Client: A tryptophan on a beta strand stands out in the site on my target, a bacterial 3-demethylubiquinone-9 3-methyltransferase.

The target sequence is MVRHRSAGGRRVLTPPEYTDAVSLEIRCDTQKELDHYWNRLLAGGGREVQCGWLIDRYGVRWQVTPHMLYDLARGDDPEAARRAFTAMMSMVKLDVATLEAAARGD

My starting nanobody is QVQLVESGGGLVQPGGSLRLSCAASRSILNLFGMGWYRQAPGKERESVASHFPRFGTFYADSVKGRFTISRDNAKNTVYLQMNSLKPEDTAVYYCTTFSSSYGSLSWGQGTQVTVSS

Here is the predicted structure of the unmutated complex.
Amino acid sequence: MVRHRSAGGRRVLTPPEYTDAVSLEIRCDTQKELDHYWNRLLAGGGREVQCGWLIDRYGVRWQVTPHMLYDLARGDDPEAARRAFTAMMSMVKLDVATLEAAARGD
Amino acid sequence: QVQLVESGGGLVQPGGSLRLSCAASRSILNLFGMGWYRQAPGKERESVASHFPRFGTFYADSVKGRFTISRDNAKNTVYLQMNSLKPEDTAVYYCTTFSSSYGSLSWGQGTQVTVSS
């Protein structure tokens, strides 16, 4: 809930706090692209979270996600998807090679 | 930080059923993902069930058709319904939840499930 506050006897609007309900997503084609956005969004005071999520220095939540996860989720091999999403749960920054190996059953 | 407390384990005969509960100390309404892991003696921890609102629900091959993950947002609780239990299901079961507001890798004590005659 956004609350109005006084500062020096005047009301000052406080911006809403960001939550998981509002986030921005970058879908990446390559690990190099994913690493680039990951590092750039963390710069200046961001923090890593998990499962490809981070919070930038302004408190904005970001998901930096490789396209292959969407391909798996919408594809016709639910076992490959299960293995990849299981691997994702133990990651902070997503690693495409690890997710692909998991999908293959390696 | 979120605190997760698992319960509902116990000793059950093969073919029996148990329902595990995972009470979360914070809202689960906007979770990115939730899941159940288990660790049997001498084995690594493994995922048995997970749900991602954006991507779907996934089960380990060994539990498909027998286990069902679910949740009750009003109670901040995640569930694992386990039917047709087998001795190989014997393990300590751990719950996970993930939101960018808290971590999902904190592990509590878990809840012991033992399937034995």
């Amino acid at each position: 809930m956004v609350r109005h506050r006084s500062a020096g006897g005047r009301r000052v609007l406080t911006p809403p706090e960001y939550t998981d309900a509002v986030s921005l997503e970058i879908r990446c084609d390559t690990q190099k692209e994913l690493d680039h956005y990951w590092n750039r969004l963390l710069a200046g005071g961001g923090r890593e979270v998990q499962c490809g999520w981070l919070i930038d220095r302004y408190g904005v939540r970001w998901q930096v996600t490789p396209h292959m996860l969407y391909d798996l989720a919408r594809g016709d091999d639910p076992e490959a998807a299960r293995r990849a999403f299981t691997a994702m749960m133990s990651m902070v920054k997503l690693d495409v090679a690890t997710l692909e190996a998991a999908a293959r059953g390696d | 930080q979120v605190q997760l407390v698992e319960s509902g384990g116990g000793l059950v005969q093969p073919g029996g059923s148990l329902r595990l509960s995972c009470a979360a100390s914070r809202s689960i309404l906007n979770l990115f993902g939730m899941g159940w892991y288990r660790q049997a003696p001498g084995k690594e921890r493994e995922s048995v069930a997970s749900h991602f609102p954006r991507f779907g629900t996934f089960y380990a091959d060994s539990v498909k058709g027998r286990f069902t993950i679910s949740r009750d947002n009003a109670k901040n609780t995640v569930y694992l319904q386990m039917n047709s239990l087998k001795p190989e299901d014997t393990a300590v079961y751990y719950c996970t939840t993930f939101s960018s507001s808290y971590g999902s890798l904190s592990w509590g004590q878990g809840t012991q499930v033992t399937v034995s005659s």

How does the nanobody sit?

Consultant: That tryptophan is the target's Trp53, numbering each chain sequentially rather than by an antibody scheme. The binder's CDR1 and CDR3 meet it, while CDR2 lies against the target's helices around Phe85. All the structures and binding effects here are computed, with no laboratory measurement behind them.

Client: The first trial is S99E, in CDR3. If built, would it beat the starting design?

Consultant: Probably not; it is predicted to fall short. The binder's Ser99 grazes the target's Asp20, whereas glutamate finds no steady partner, and the binder's Leu105 comes off the target's Gln50. A negative charge may be unwelcome near that aspartate.

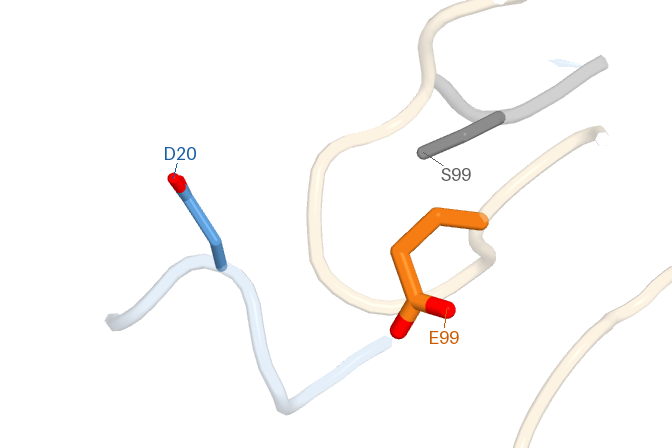
S99E near the target's Asp20, with the old side chain in gray, the new one in orange and target residues in blue. Throughout, dashed lines are the polar contacts of just the one model drawn; the text follows the consensus of the predictions, so the two can differ.

Client: Where does S104Y land relative to the current lead, still the starting design?

Consultant: Below it, by prediction. This CDR3 serine brushes the target's Gln50, but tyrosine makes no lasting contact. The binder's Phe32 gains packing against the target's Gln63, so the contacts leave the drop unexplained.

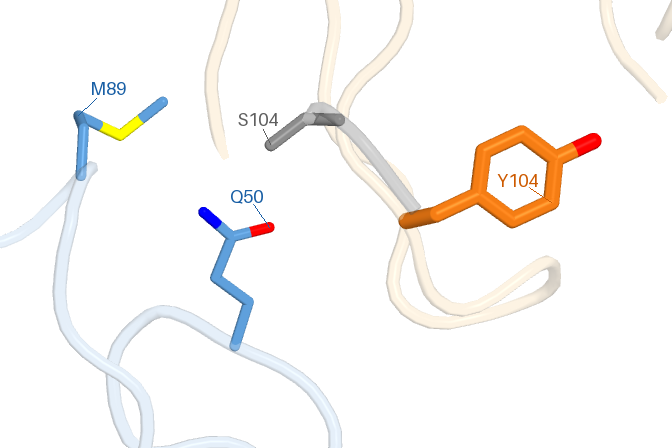
S104Y with the target's Gln50 and Met89.

Client: True or false: S101K binds less tightly than the current lead.

Consultant: True, as modelled. Ser101, in CDR3, lightly touches the target's Asp20 and Arg61. Lysine forms no salt bridge with the aspartate and only skims the arginine, whose positive charge may repel it.

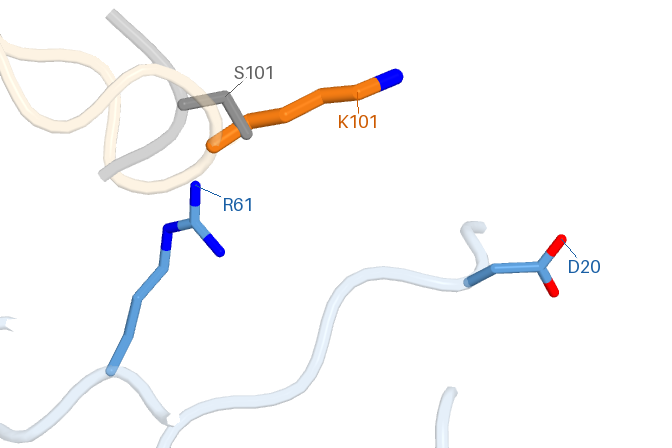
S101K with the target's Asp20 and Arg61.

Client: Would S99D help or hurt the interaction?

Consultant: It is expected to hurt. Aspartate replaces serine's light touch with a like charge close to the target's Asp20, and the binder's Tyr59 loses a backbone hydrogen bond to the target's Arg82. Both acids fare worse here, which suggests charge repulsion.

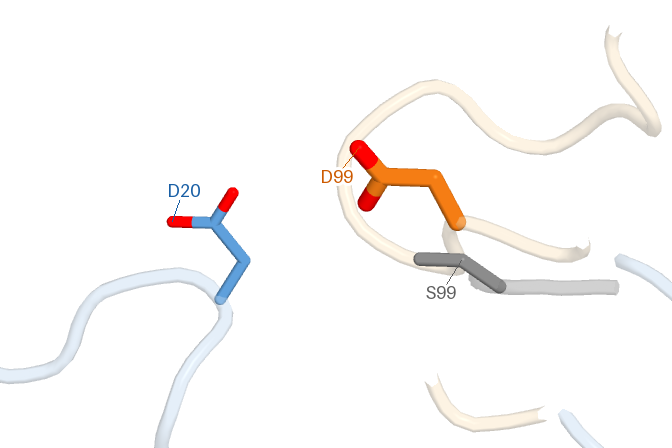
S99D beside the target's Asp20.

Client: I'm thinking about F58W, in CDR2. Is it worth it?

Consultant: Probably not; binding is predicted to fall sharply. The binder's Phe58 rests on the target's helical Ala81, Arg82 and Phe85. With tryptophan, the binder has no reliable placement. The larger ring may not fit, though there are no trustworthy new contacts to check.

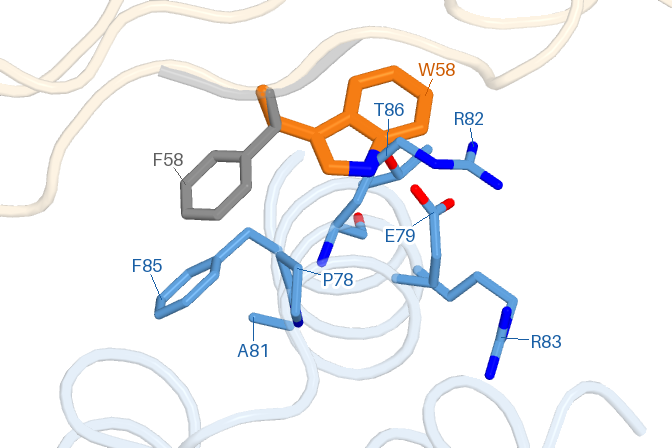
F58W laid onto the earlier design's pose, with target residues including Ala81, Arg82 and Phe85.

Client: Would a nanobody carrying F55G outdo the current lead?

Consultant: Probably not; it is predicted to fall far short. The ring of this CDR2 phenylalanine lies against the target's Tyr70, Ala73 and Phe85. With glycine, the pose becomes uncertain, plausibly because that hydrophobic packing is gone and the loop is more flexible.

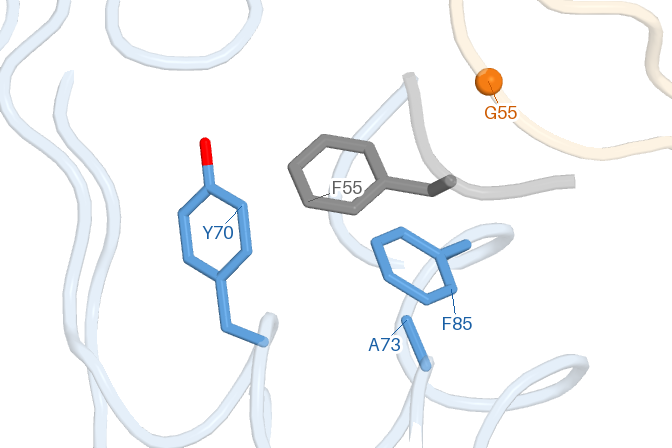
F55G laid onto the earlier design's pose, with the target's Tyr70, Ala73 and Phe85.

Client: Where does S100P land against the current lead?

Consultant: Above it in the predictions, so the swap is kept. This CDR3 serine packs against the target's Trp53 and hydrogen bonds to its Arg61. Proline gives up the bond but packs against both Trp53 and Asp20, and its ring may stiffen the loop in a useful shape. Framework contacts change too, with the binder's Tyr37 reaching the target's Thr86.

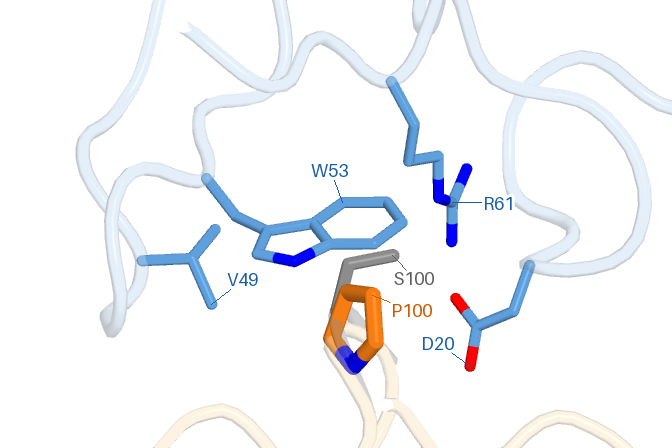
S100P with the target's Asp20, Val49, Trp53 and Arg61.

Client: True or false: adding L105Y loosens binding.

Consultant: True, and the predicted loss is large. In the current lead, CDR3's Leu105 makes a backbone hydrogen bond to the target's Gln50 and packs against its Met89. Tyrosine loses both and merely leans on Gln50, while several framework contacts disappear. Its shape or hydroxyl may suit this spot poorly.

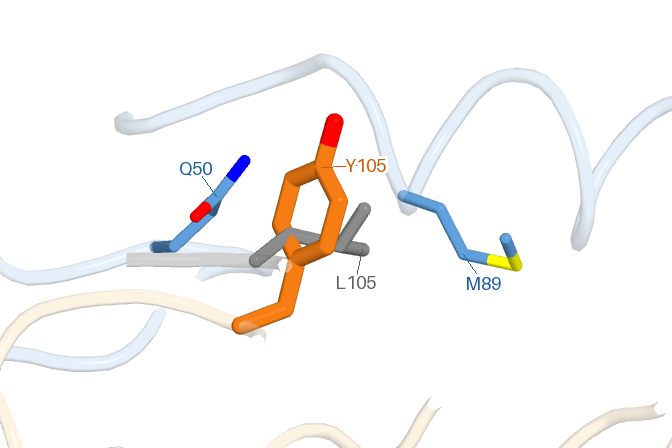
L105Y with the target's Gln50 and Met89.

Client: Would L31A, in CDR1, help or hurt?

Consultant: It is predicted to help, and it joins S100P in the current lead. Neither leucine nor alanine holds a contact with the target, so any effect is presumably indirect. The binder's Pro100 gains packing against the target's Arg61 and the binder's Arg54 loses packing against the target's Gln63, but the cause of the gain is unclear.

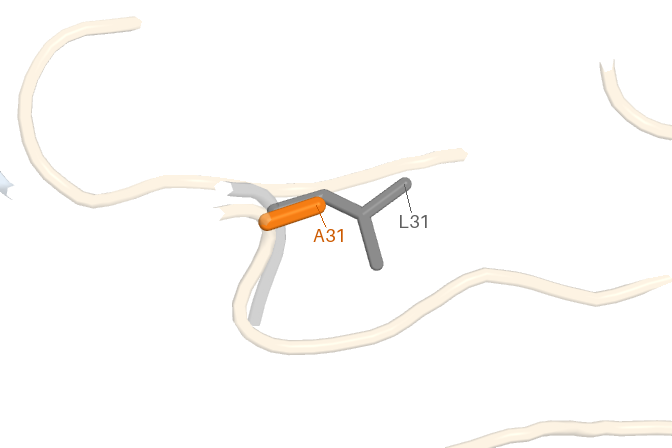
L31A, with no target residue close enough to be drawn.

Client: Is S101F worth making?

Consultant: Probably not; weaker binding is predicted. The binder's Ser101 now hydrogen bonds to the target's Asp20 and Arg61, with a backbone bond to Asp20 as well. Phenylalanine trades these for packing on the target's Val49, Trp53 and Arg61. The pose shifts, and the binder's Phe32 leaves Trp53. The added hydrophobic contact apparently cannot repay those losses.

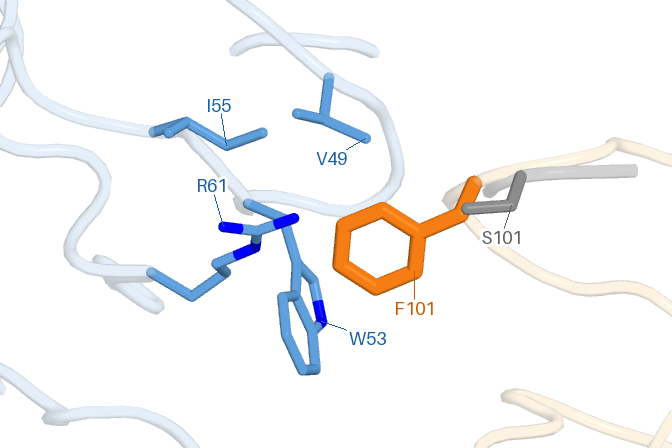
S101F with the target's Val49, Trp53, Ile55 and Arg61, the old binder laid onto the new pose.

Client: If S101K were built on the current lead, would it come out ahead?

Consultant: Probably not; it is modelled far behind. Lysine only grazes the target's Asp20 and Arg61, and the binder's Pro100 loses its packing on that arginine. The penalty exceeds the one in the earlier lysine trial, perhaps because the serine now has hydrogen bonds to lose.

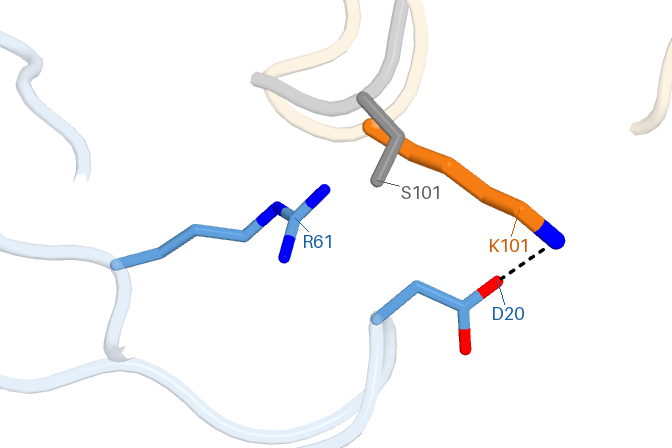
S101K in the current lead, with the target's Asp20 and Arg61.

Client: Where does L105W land relative to the current lead?

Consultant: Above it, as computed, so it is carried forward. Tryptophan keeps leucine's backbone bond to the target's Gln50 and its packing on Met89. It adds packing on the target's Cys51 and a hydrogen bond to the Met89 backbone, and the binder's Tyr37 reaches Met89 too. Indole offers a broad face and an NH donor, in a geometry that tyrosine apparently cannot match.

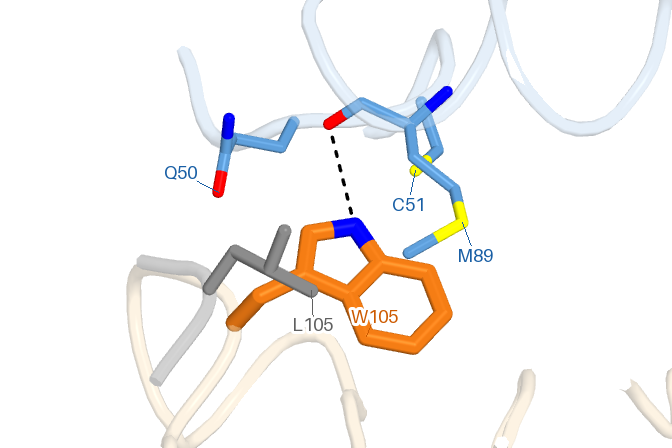
L105W with the target's Gln50, Cys51 and Met89.

Client: True or false: W105K binds less tightly than the current lead.

Consultant: True, according to the prediction. Lysine retains the hydrogen bonds to the target's Gln50 and Met89 and still packs on Met89. It misses the target's Cys51, however, and the binder's Tyr37 leaves Met89. That suggests the ring's packing matters beyond its hydrogen bond.

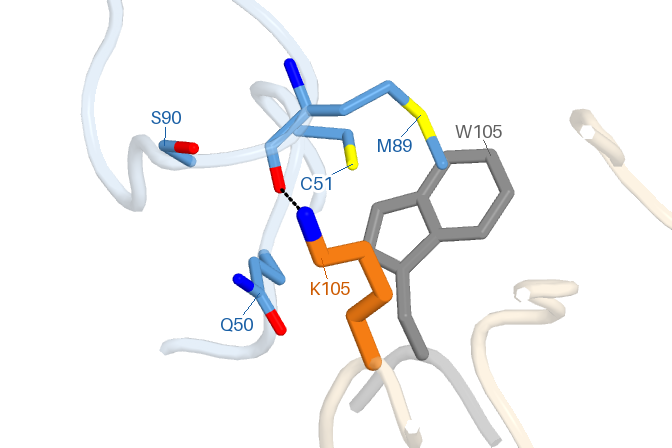
W105K with the target's Gln50, Cys51, Met89 and Ser90.

Client: Would W105M help or hurt?

Consultant: It is predicted to hurt. Methionine keeps the backbone bond to the target's Gln50 and the packing on Met89, but loses Cys51 and the bond to the Met89 backbone. A flexible hydrophobic chain seems unable to stand in for the indole.

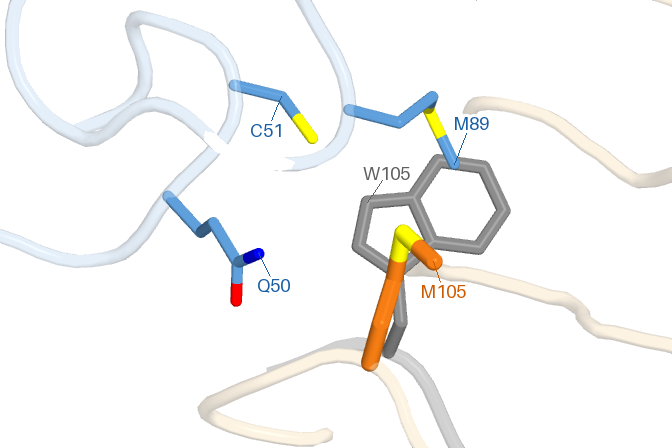
W105M with the target's Gln50, Cys51 and Met89.

Client: What about F55V? Is it worth it?

Consultant: Probably not; a steep fall in binding is expected. The binder's Phe55 now spans the target's Leu69, Tyr70, Ala73 and Phe85, while valine reaches only Phe85. Together with the glycine trial, this implies that the patch needs a large side chain.

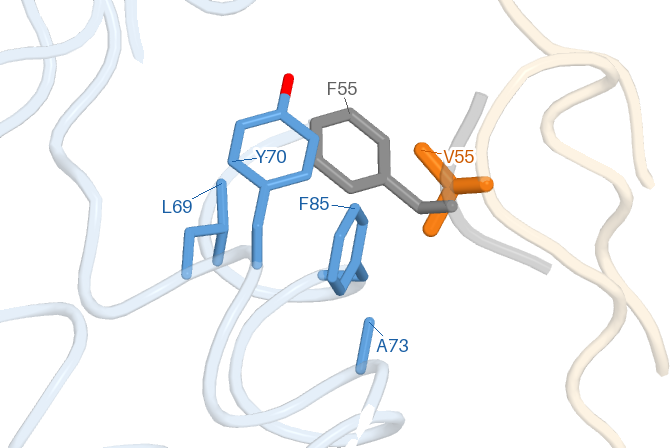
F55V with the target's Leu69, Tyr70, Ala73 and Phe85.

Client: Would R54K, if made, beat the current lead?

Consultant: Probably not; they are predicted to be about even, so arginine stays. In CDR2, it forms a salt bridge with the target's Glu25 and hydrogen bonds to its Gln63 and Tyr70. Lysine loses only the Tyr70 bond, which therefore looks dispensable.

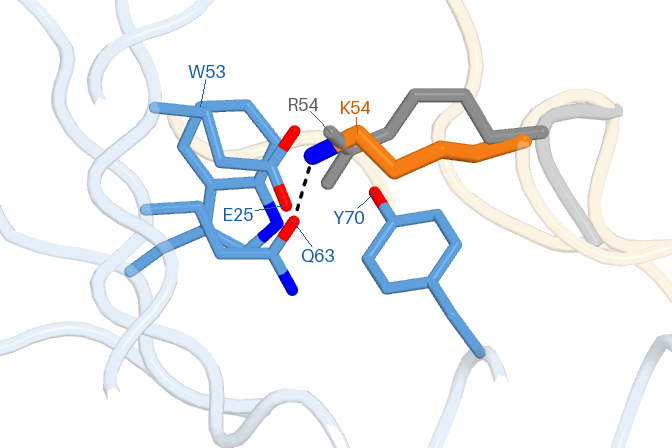
R54K with the target's Glu25, Trp53, Gln63 and Tyr70.

Client: Where does S104T land?

Consultant: On par in the predictions, and serine stays. Threonine turns a glancing contact with the target's Gln50 into a hydrogen bond. Such a bond may gain little if it simply replaces one to water.

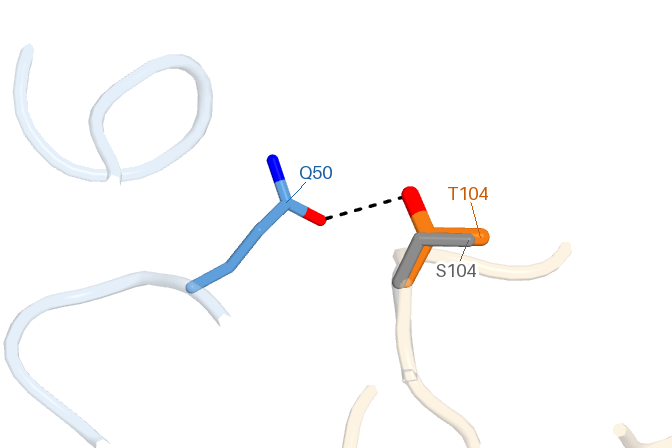
S104T beside the target's Gln50.

Client: True or false: Y59Q weakens binding.

Consultant: False; predicted binding is roughly equal, and the current lead stands. At this CDR2 position, tyrosine and glutamine both just brush the target's Glu79 and Arg82, so the side chain seems to contribute little.

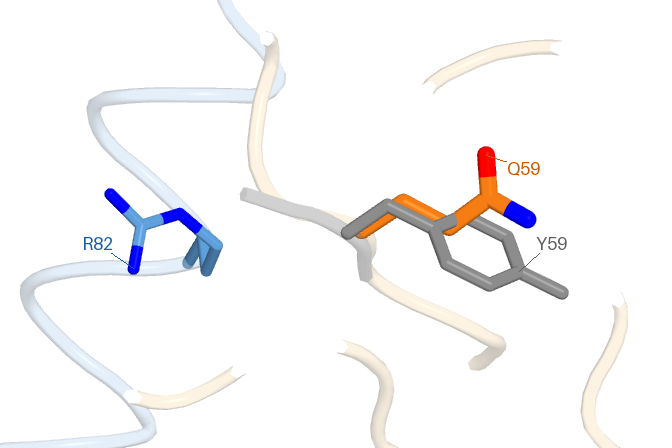
Y59Q near the target's Arg82.

Client: Would F32V help or hurt?

Consultant: The prediction is that it hurts. CDR1's Phe32 packs against the target's Cys51, Trp53, Gln63 and Met88, whereas valine retains only Trp53. The binder's Arg54 gains a hydrogen bond to the target's Thr65, which apparently does not make up for the missing ring.

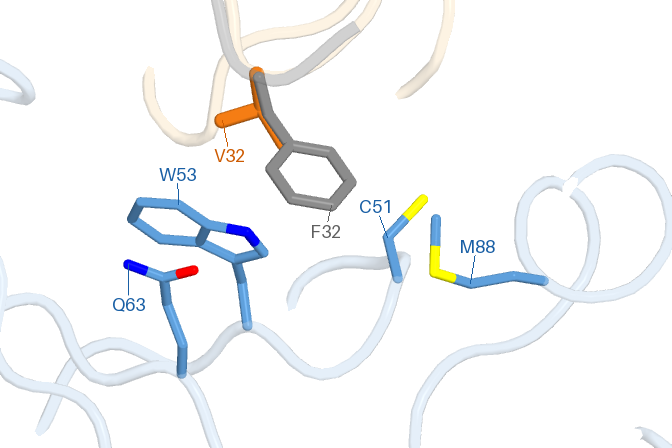
F32V with the target's Cys51, Trp53, Gln63 and Met88.

Client: Which design is best overall?

Consultant: The one carrying L31A/S100P/L105W. It is predicted to bind far better than the start, with a confidently modelled interface.

Its sequence is QVQLVESGGGLVQPGGSLRLSCAASRSILNAFGMGWYRQAPGKERESVASHFPRFGTFYADSVKGRFTISRDNAKNTVYLQMNSLKPEDTAVYYCTTFSPSYGSWSWGQGTQVTVSS

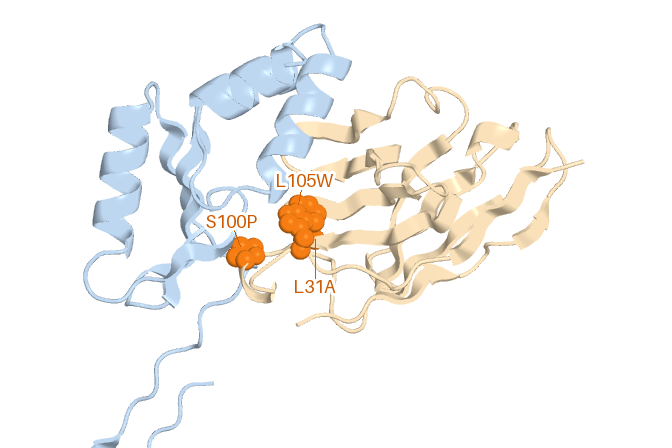
The whole final complex, with the target in pale blue, the binder in pale orange and the side chains that differ from the start as orange spheres.

Client: So what does this target want from a binder?

Consultant: The predictions favor aromatic packing across its strands and helices. The binder's Phe32 and Phe98 meet the target's Cys51 and Trp53, and the binder's Phe52, Phe55 and Phe58 surround the target's Phe85, though positions 52 and 98 are untested. Tryptophan is favored at binder position 105, against the target's Cys51 and Met89.

Near the target's Asp20 and Arg61, they favor small serines at binder positions 99 and 101, with proline between them. Either arginine or lysine at 54 serves the target's Glu25. Alanine is preferred to leucine at 31, while glutamine at 59 and threonine at 104 make little difference.

They argue against shrinking the binder's Phe32 or Phe55, enlarging its Phe58, acids at 99, lysine or phenylalanine at 101, tyrosine at 104, and tyrosine, lysine or methionine at 105.